A phenylalanine on a helix of SulA, the bacterial SOS cell division inhibitor, stands out in the site this minibinder covers. Beside that helix lies a strand available for backbone pairing. Every structure and outcome discussed here is computed rather than measured.

Target sequence: MTNIARVIPQHTPNQKTASGVTELVLTSDSPEQLALLLPMIAFLSNSASDRWITWIAPHNISRDLLESYGVNTRFIRVIHAQDPQALLWITWEALSAGNSHTVISSPGKLSDKELSQLETAAAKGQCQGLLLRVR

Starting binder: MPRPEYRLYHNPEEGDPEGAPFVIRPVDIEGDRETIVYLRFRSEAARQRFADEDLPAYQRQGQARLDALAAQ

Co-folded model of the target and the binder:
């Protein structure tokens, strides 16, 4: 793991860091429903952290929309994916890498085994996974 | 414009149709349609941490945005 932003003291802190995966289930991918999530993303982007929010293959989201909700877009990086079948492993790698405090991804409906694998990756990277999907 | 308002539910009658036991469901209380975003957690401890620590902060920021829009 490469620390490229700043040196972070590596004391053994209590495990209050948000880690693990949470599914956010929407009824549609309309801008109105996505907008319900933007206050949460804005809060996360303005948190006291020197790690990224990594957003994998975002859909129907623009920089202007994010900024209108107060999202600090300088802390968001985007990973594009051409192959939907690669989304799961890209999500796994981003969660486990340790350079993001939050990963947002839409890998579709996952099995319990797949969710458990992502949970393990999130714990390894001390990262919170937000898994968006539409019902 | 509906106010964003997140209510903490652990409610089997209104829970996730897919049967997840640990959910939080926001409600649009001023609209004429229910806006549904389920947050499905992997454990009760994860749900409780989110409810106690994160959700109040998210609601404050959502309210501040609505107040800013009303001031335009």
């Amino acid at each position: 793991m490469t620390n490229i932003a700043r040196v972070i003291p590596q004391h053994t802190p209590n495990q209050k860091t948000a880690s693990g995966v949470t599914e956010l289930v929407l009824t549609s991918d309309s801008p109105e429903q996505l907008a319900l999530l933007l206050p949460m993303i804005a809060f996360l982007s303005n948190s006291a952290s020197d790690r990224w929010i990594t957003w994998i293959a975002p859909h129907n989201i623009s920089r202007d929309l994010l900024e209108s909700y107060g999202v600090n877009t300088r802390f968001i990086r985007v990973i594009h994916a051409q192959d939907p079948q690669a989304l799961l492993w890209i999500t796994w790698e981003a969660l486990s890498a340790g350079n993001s405090h939050t990963v947002i991804s839409s890998p579709g409906k996952l099995s319990d085994k797949e969710l458990s694998q992502l949970e393990t990756a999130a714990a390894k990277g001390q990262c919170q996974g937000l898994l968006l999907r539409v019902r | 414009m509906p106010r964003p308002e997140y209510r903490l539910y652990h409610n089997p009658e209104e829970g996730d149709p897919e049967g997840a036991p640990f959910v939080i469901r926001p409600v649009d209380i001023e609209g004429d349609r229910e806006t549904i975003v389920y947050l499905r957690f992997r454990s009760e401890a994860a749900r409780q941490r989110f409810a106690d620590e994160d959700l109040p902060a998210y609601q404050r920021q959502g309210q501040a945005r609505l107040d800013a829009l009303a001031a335009q």

Initially, the binder's fourth strand pairs with target Glu23 and Val25, while its helix rests against target Met40 and that phenylalanine, Phe43. Each step is compared with the best design so far, and substitutions carry forward only where stated.

## Step 1: Positions 37 and 58

Problem: What happens with Val37Gly in a binder loop and Tyr58Leu in its helix?

Solution: The predicted effect is positive, and both carry forward. Glycine gives up valine's packing against target Leu26, Leu36 and Leu37, while leucine keeps tyrosine's partners, target Met40 and Phe43. Binder Leu8 and Leu39 now reach target Met40, and binder Ile36 gains a backbone hydrogen bond to target Thr27. Neither substitution can be credited alone.

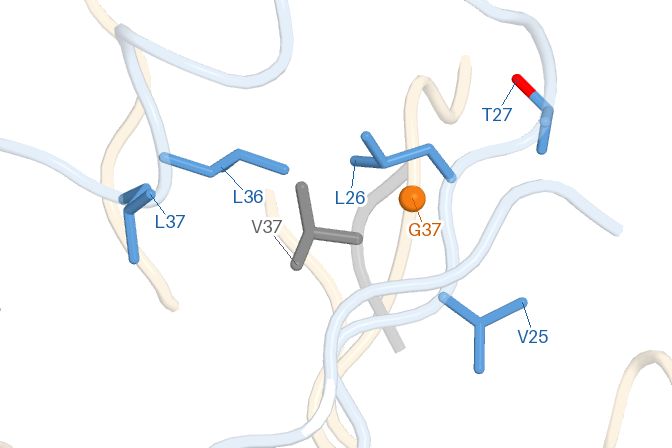
Val37Gly near target Leu26, Leu36 and Leu37, with the old residue gray, the new orange and the target's blue. These views use one predicted model apiece and draw its polar contacts as dashes; the text counts only contacts that most of the models share.

## Step 2: Position 41

Problem: How does the loop substitution Phe41Ser fare?

Solution: It underperforms badly in silico. Phenylalanine rests against target Thr22, whereas the small, polar serine leaves no reliably modelled complex. Lost nonpolar bulk is a plausible cause.

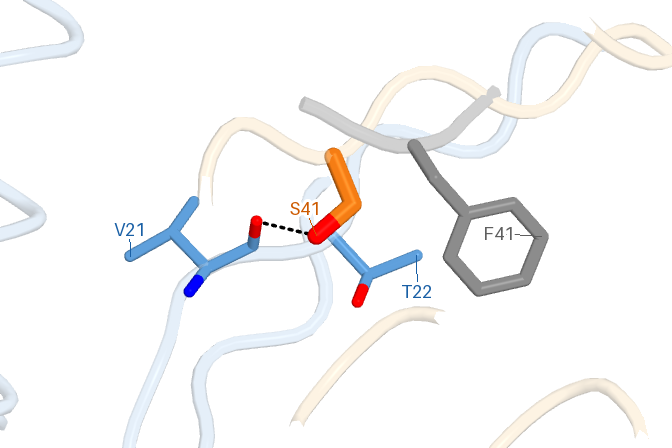
Phe41Ser beside target Val21 and Thr22.

## Step 3: Position 37

Problem: What does an aromatic ring do in Gly37Tyr?

Solution: Predicted affinity is lower. Where glycine only grazes the surface, tyrosine meets target Leu24, Leu26 and Leu36. However, binder Leu8 and Pro26 lose target Met40 and Leu36, respectively, suggesting that the ring displaces neighbouring packing.

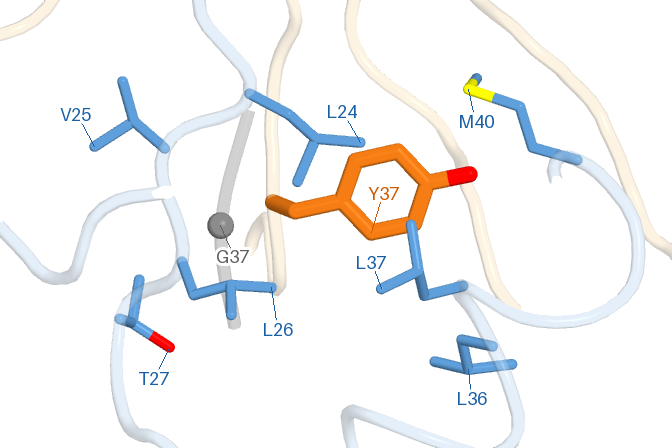
Gly37Tyr near target Leu24, Leu26 and Leu36.

## Step 4: Positions 36 and 42

Problem: What follows from Ile36Tyr in the third strand and Arg42Tyr in a loop?

Solution: The pair is predicted to be damaging. Arginine's salt bridges to target Asp112 and Glu119 and hydrogen bond to Ser116 disappear, leaving tyrosine against target Leu115. Binder position 36 keeps its backbone pairing with target Thr27 but loses another hydrogen bond there. Lost charge pairing probably contributes, though it is not isolated.

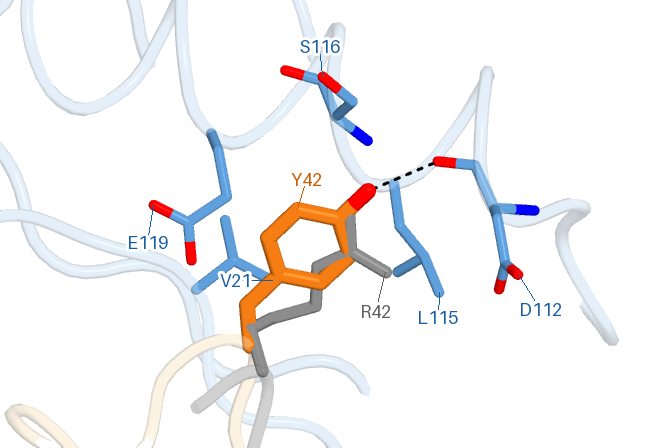
Arg42Tyr near target Asp112, Leu115, Ser116 and Glu119.

## Step 5: Positions 39 and 54

Problem: What about Leu39Val in the fourth strand with Asp54Arg in the helix?

Solution: They are predicted to be tolerated, without improvement. Valine only brushes leucine's partners, target Thr22, Leu24 and Met40, while arginine lies against target Phe43, which aspartate scarcely reaches. The effects may be small or may cancel.

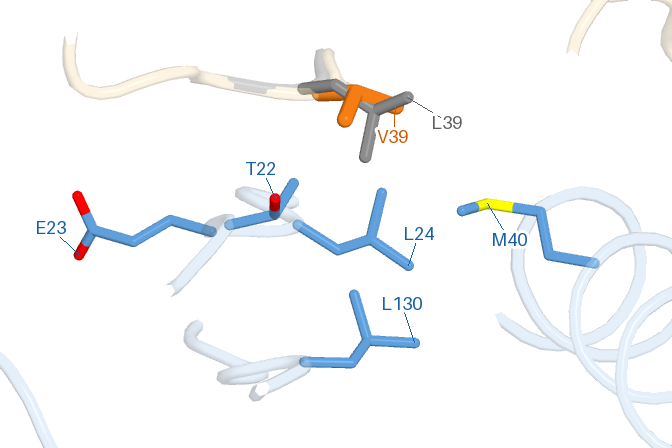
Leu39Val facing target Thr22, Leu24 and Met40.

## Step 6: Position 39

Problem: How does the strand respond to Leu39Lys?

Solution: The predicted effect is strongly negative. No dependable pose emerges, but burying a charge where leucine meets target Thr22, Leu24 and Met40 would likely be costly.

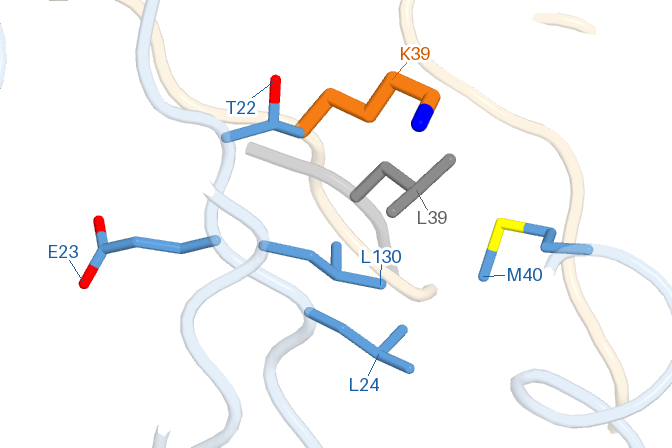
Leu39Lys, laid onto the earlier design's pose, near target Thr22, Leu24 and Met40.

## Step 7: Positions 18 and 39

Problem: What if the loop substitution Glu18Trp accompanies Leu39Asn?

Solution: Predicted affinity is far lower, and the binder's placement becomes uncertain. Tryptophan cannot reproduce glutamate's salt bridge to target Arg133, and asparagine brings a polar amide to leucine's largely nonpolar patch. Either could be responsible.

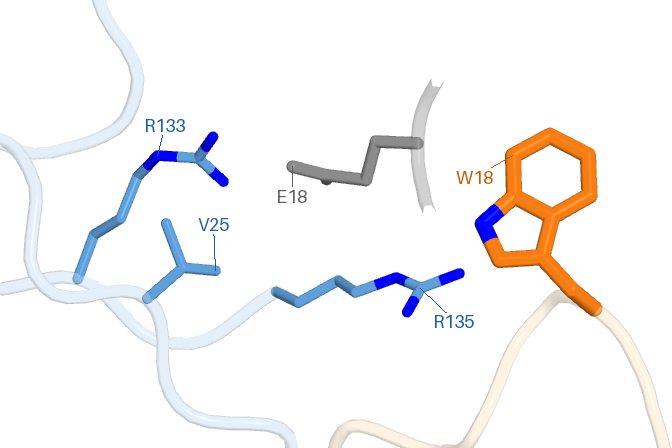
Glu18Trp, laid onto the earlier design's pose, near target Arg133 and Arg135.

## Step 8: Positions 18 and 58

Problem: Do Glu18Asp and Leu58Ile make a difference?

Solution: The predicted effect is neutral. Aspartate keeps the salt bridge to target Arg133 and adds one to Arg135. Isoleucine retains target Met40 and Phe43 and adds Pro39. Both preserve the original chemistry, which may explain the tie.

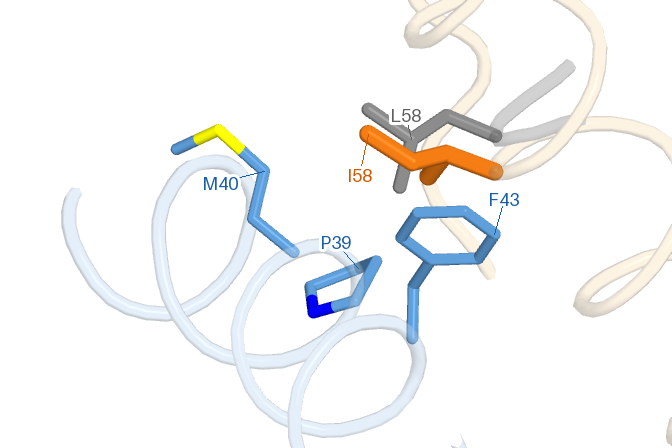
Leu58Ile beside target Pro39, Met40 and Phe43.

## Step 9: Position 41

Problem: What does a branched hydrophobic side chain do in Phe41Val?

Solution: It is predicted to be severely damaging, with no trustworthy pose. Since serine also fares poorly, the ring's size or shape probably matters. Its contact with target Thr22 alone hardly explains so large a loss.

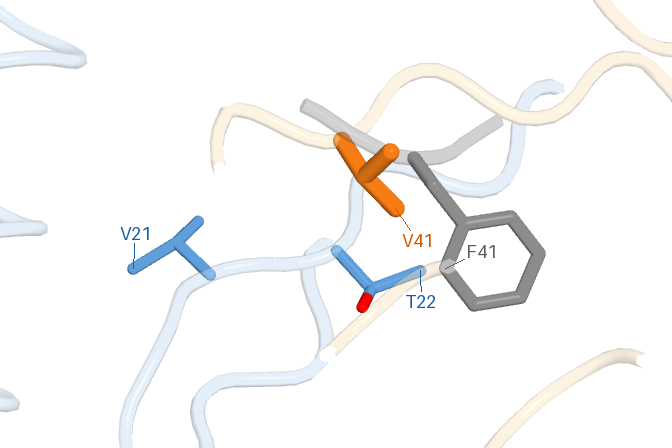
Phe41Val beside target Val21 and Thr22.

## Step 10: Position 4

Problem: How does Pro4Arg, in the binder's opening loop, compare?

Solution: It outperforms the best design so far in silico and is kept. Proline has no consistent target contact, whereas arginine hydrogen-bonds to the backbone of target Ala35, so its reach may help. Binder Asp54 and Leu69 also settle against target Phe43 and Tyr69, respectively, although binder Leu8 leaves target Met40.

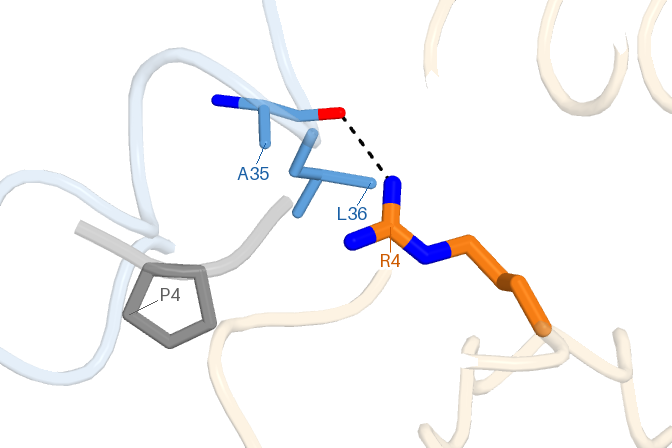
Pro4Arg near target Ala35 and Leu36, with the old binder laid onto the new pose.

## Step 11: Position 38

Problem: What does removing a hydroxyl from the fourth strand do in Tyr38Phe?

Solution: Predicted affinity is about the same. The hydrogen bond to target Arg135 and contact with Thr27 go, but backbone pairing and packing with target Val25 remain. Binder Glu18 gains a salt bridge to that arginine, perhaps compensating.

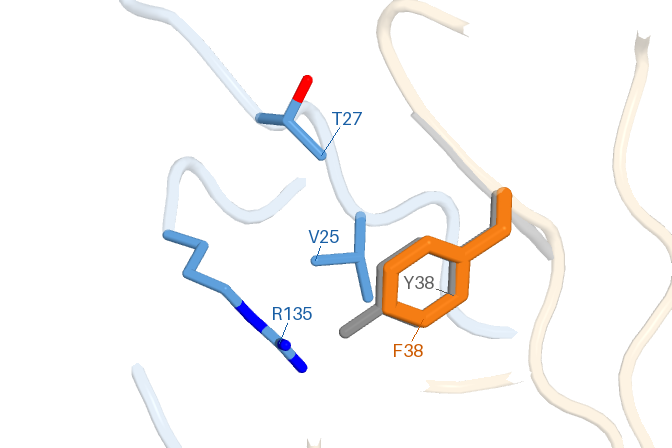
Tyr38Phe near target Val25, Thr27 and Arg135.

## Step 12: Positions 17 and 36

Problem: What comes of Pro17Asp in a loop together with Ile36Thr?

Solution: The pair performs comparably in silico. Aspartate loosens proline's contact with target Arg135. The pose shifts, and threonine makes a backbone hydrogen bond to target Gln33 in place of isoleucine's bonds to Thr27. New packing against target Glu32 and Leu36 from elsewhere may offset the losses.

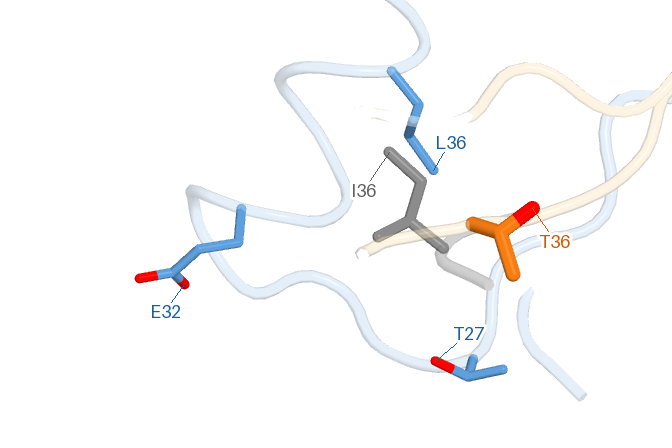
Ile36Thr near target Thr27, Glu32 and Leu36.

## Step 13: Positions 54 and 61

Problem: How does the helix take Asp54His with Gln61Thr?

Solution: Predicted affinity is much lower. Histidine keeps target Phe43 and adds Leu44, while threonine meets target Pro39 instead of skimming Phe43. Binder Leu58, Leu69 and Arg42 lose target Phe43, Tyr69 and Val21, respectively. The helix may sit less well, though neither substitution is tested alone.

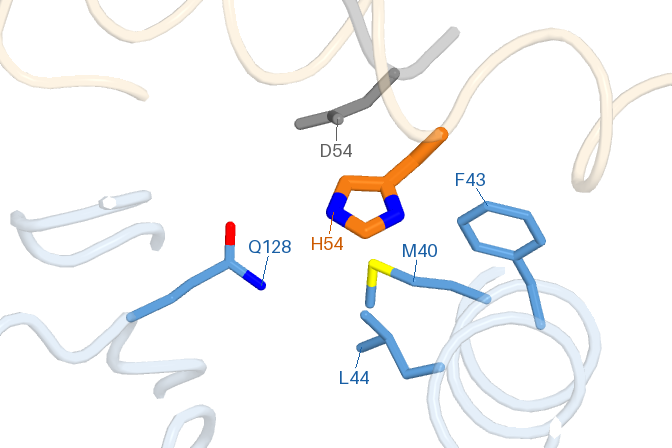
Asp54His near target Met40, Phe43 and Leu44.

## Step 14: Position 39

Problem: What is the effect of a methyl side chain in Leu39Ala?

Solution: It underperforms by a wide margin in silico. Alanine loses target Met40 and hardly reaches Thr22 and Leu24, while binder Asp54 leaves target Phe43. Alongside the valine, lysine and asparagine variants, this suggests a need for both nonpolar character and sufficient size.

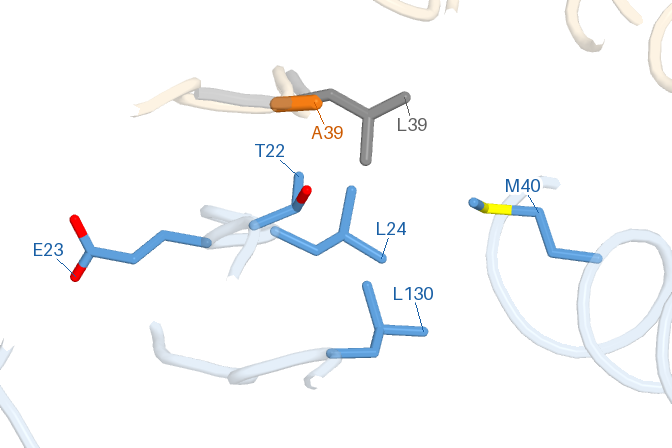
Leu39Ala facing target Thr22, Leu24 and Met40.

## Step 15: Position 18

Problem: What happens when Glu18Arg reverses a charge?

Solution: The reversal is predicted to be tolerated. The salt bridge to target Arg133 disappears, and the new charge sits near target Arg135. Binder Glu53 gains a bridge to target Lys16, while binder Arg42 loses one to target Glu119. An acid at position 18 appears dispensable.

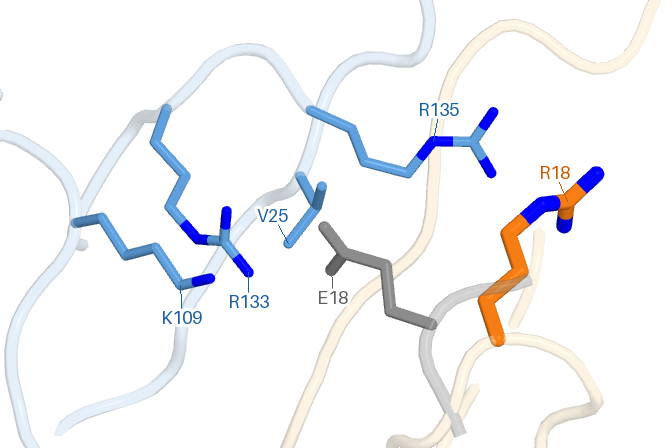
Glu18Arg near target Arg133 and Arg135.

## Step 16: Position 49

Problem: Does Arg49Trp in the helix change the ranking?

Solution: Predicted affinity holds roughly level. Arginine's contact with target Ala18 gives way to glancing contacts with target Lys16 and Gln128, suggesting a peripheral position with little to bury a ring against.

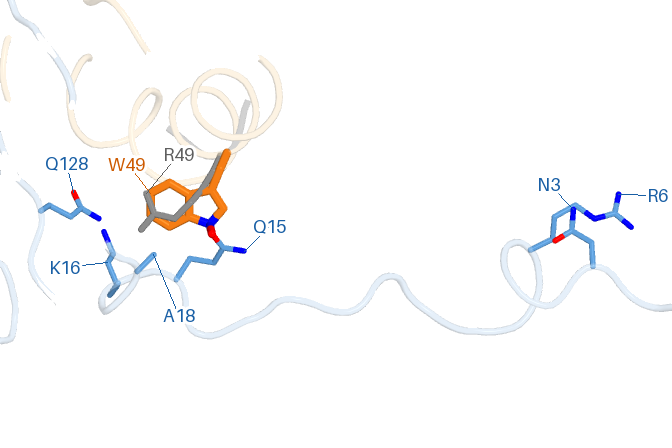
Arg49Trp near target Lys16, Ala18 and Gln128.

## Step 17: Position 28

Problem: What does Asp28Leu do in the second strand?

Solution: It is predicted to be highly advantageous and is kept. Aspartate has no lasting target contact, while leucine lightly touches target Glu32, Ala35 and Leu36. Binder Pro26, Thr35 and Arg65 gain target Met40, Glu32 and Gly70, respectively, though binder Ile36 and Tyr38 lose some packing. Removing a negative charge near target Glu32 may help, but leucine's light contacts do not explain the gain's size.

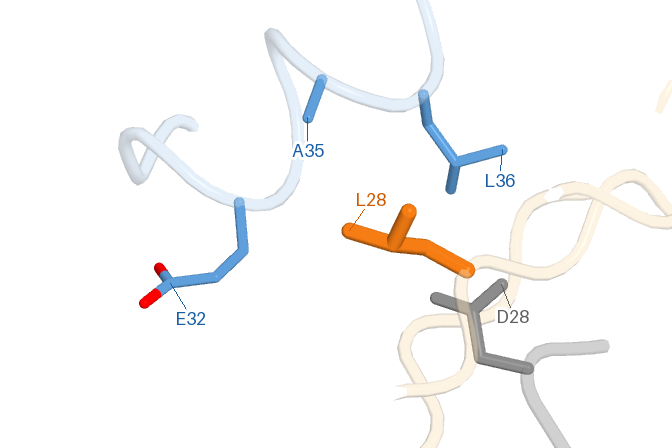
Asp28Leu near target Glu32, Ala35 and Leu36.

## What SulA wants from a binder

The best design overall carries Pro4Arg, Asp28Leu, Val37Gly and Tyr58Leu. It far outperforms the start in silico, with a confidently predicted interface.

Final binder: MPRREYRLYHNPEEGDPEGAPFVIRPVLIEGDRETIGYLRFRSEAARQRFADEDLPALQRQGQARLDALAAQ

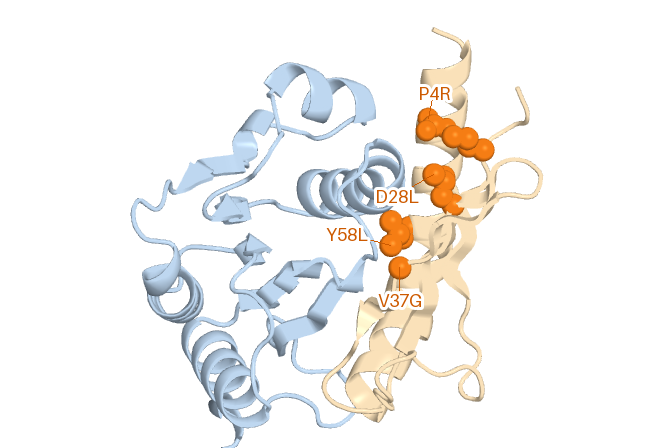
The final complex, with the target pale blue, the binder pale orange and side chains that differ from the start as orange spheres.

The predictions favor backbone pairing from binder positions 38 and 40 to target Val25 and Glu23, with a hydrophobic residue such as leucine at 39 and phenylalanine at 41. Binder Arg42 appears suited to target Asp112 and Glu119, and an aliphatic residue at binder position 58 to target Met40 and Phe43. Around this core, they favor binder Arg4, Leu28 and Gly37, while positions 18, 38 and 49 allow some variety.

They disfavor alanine, lysine and probably asparagine at binder position 39, small replacements at 41 and a bulky ring at 37. On the less certain evidence of paired substitutions, they also warn against losing binder Arg42's salt bridges or disturbing the helix over target Phe43.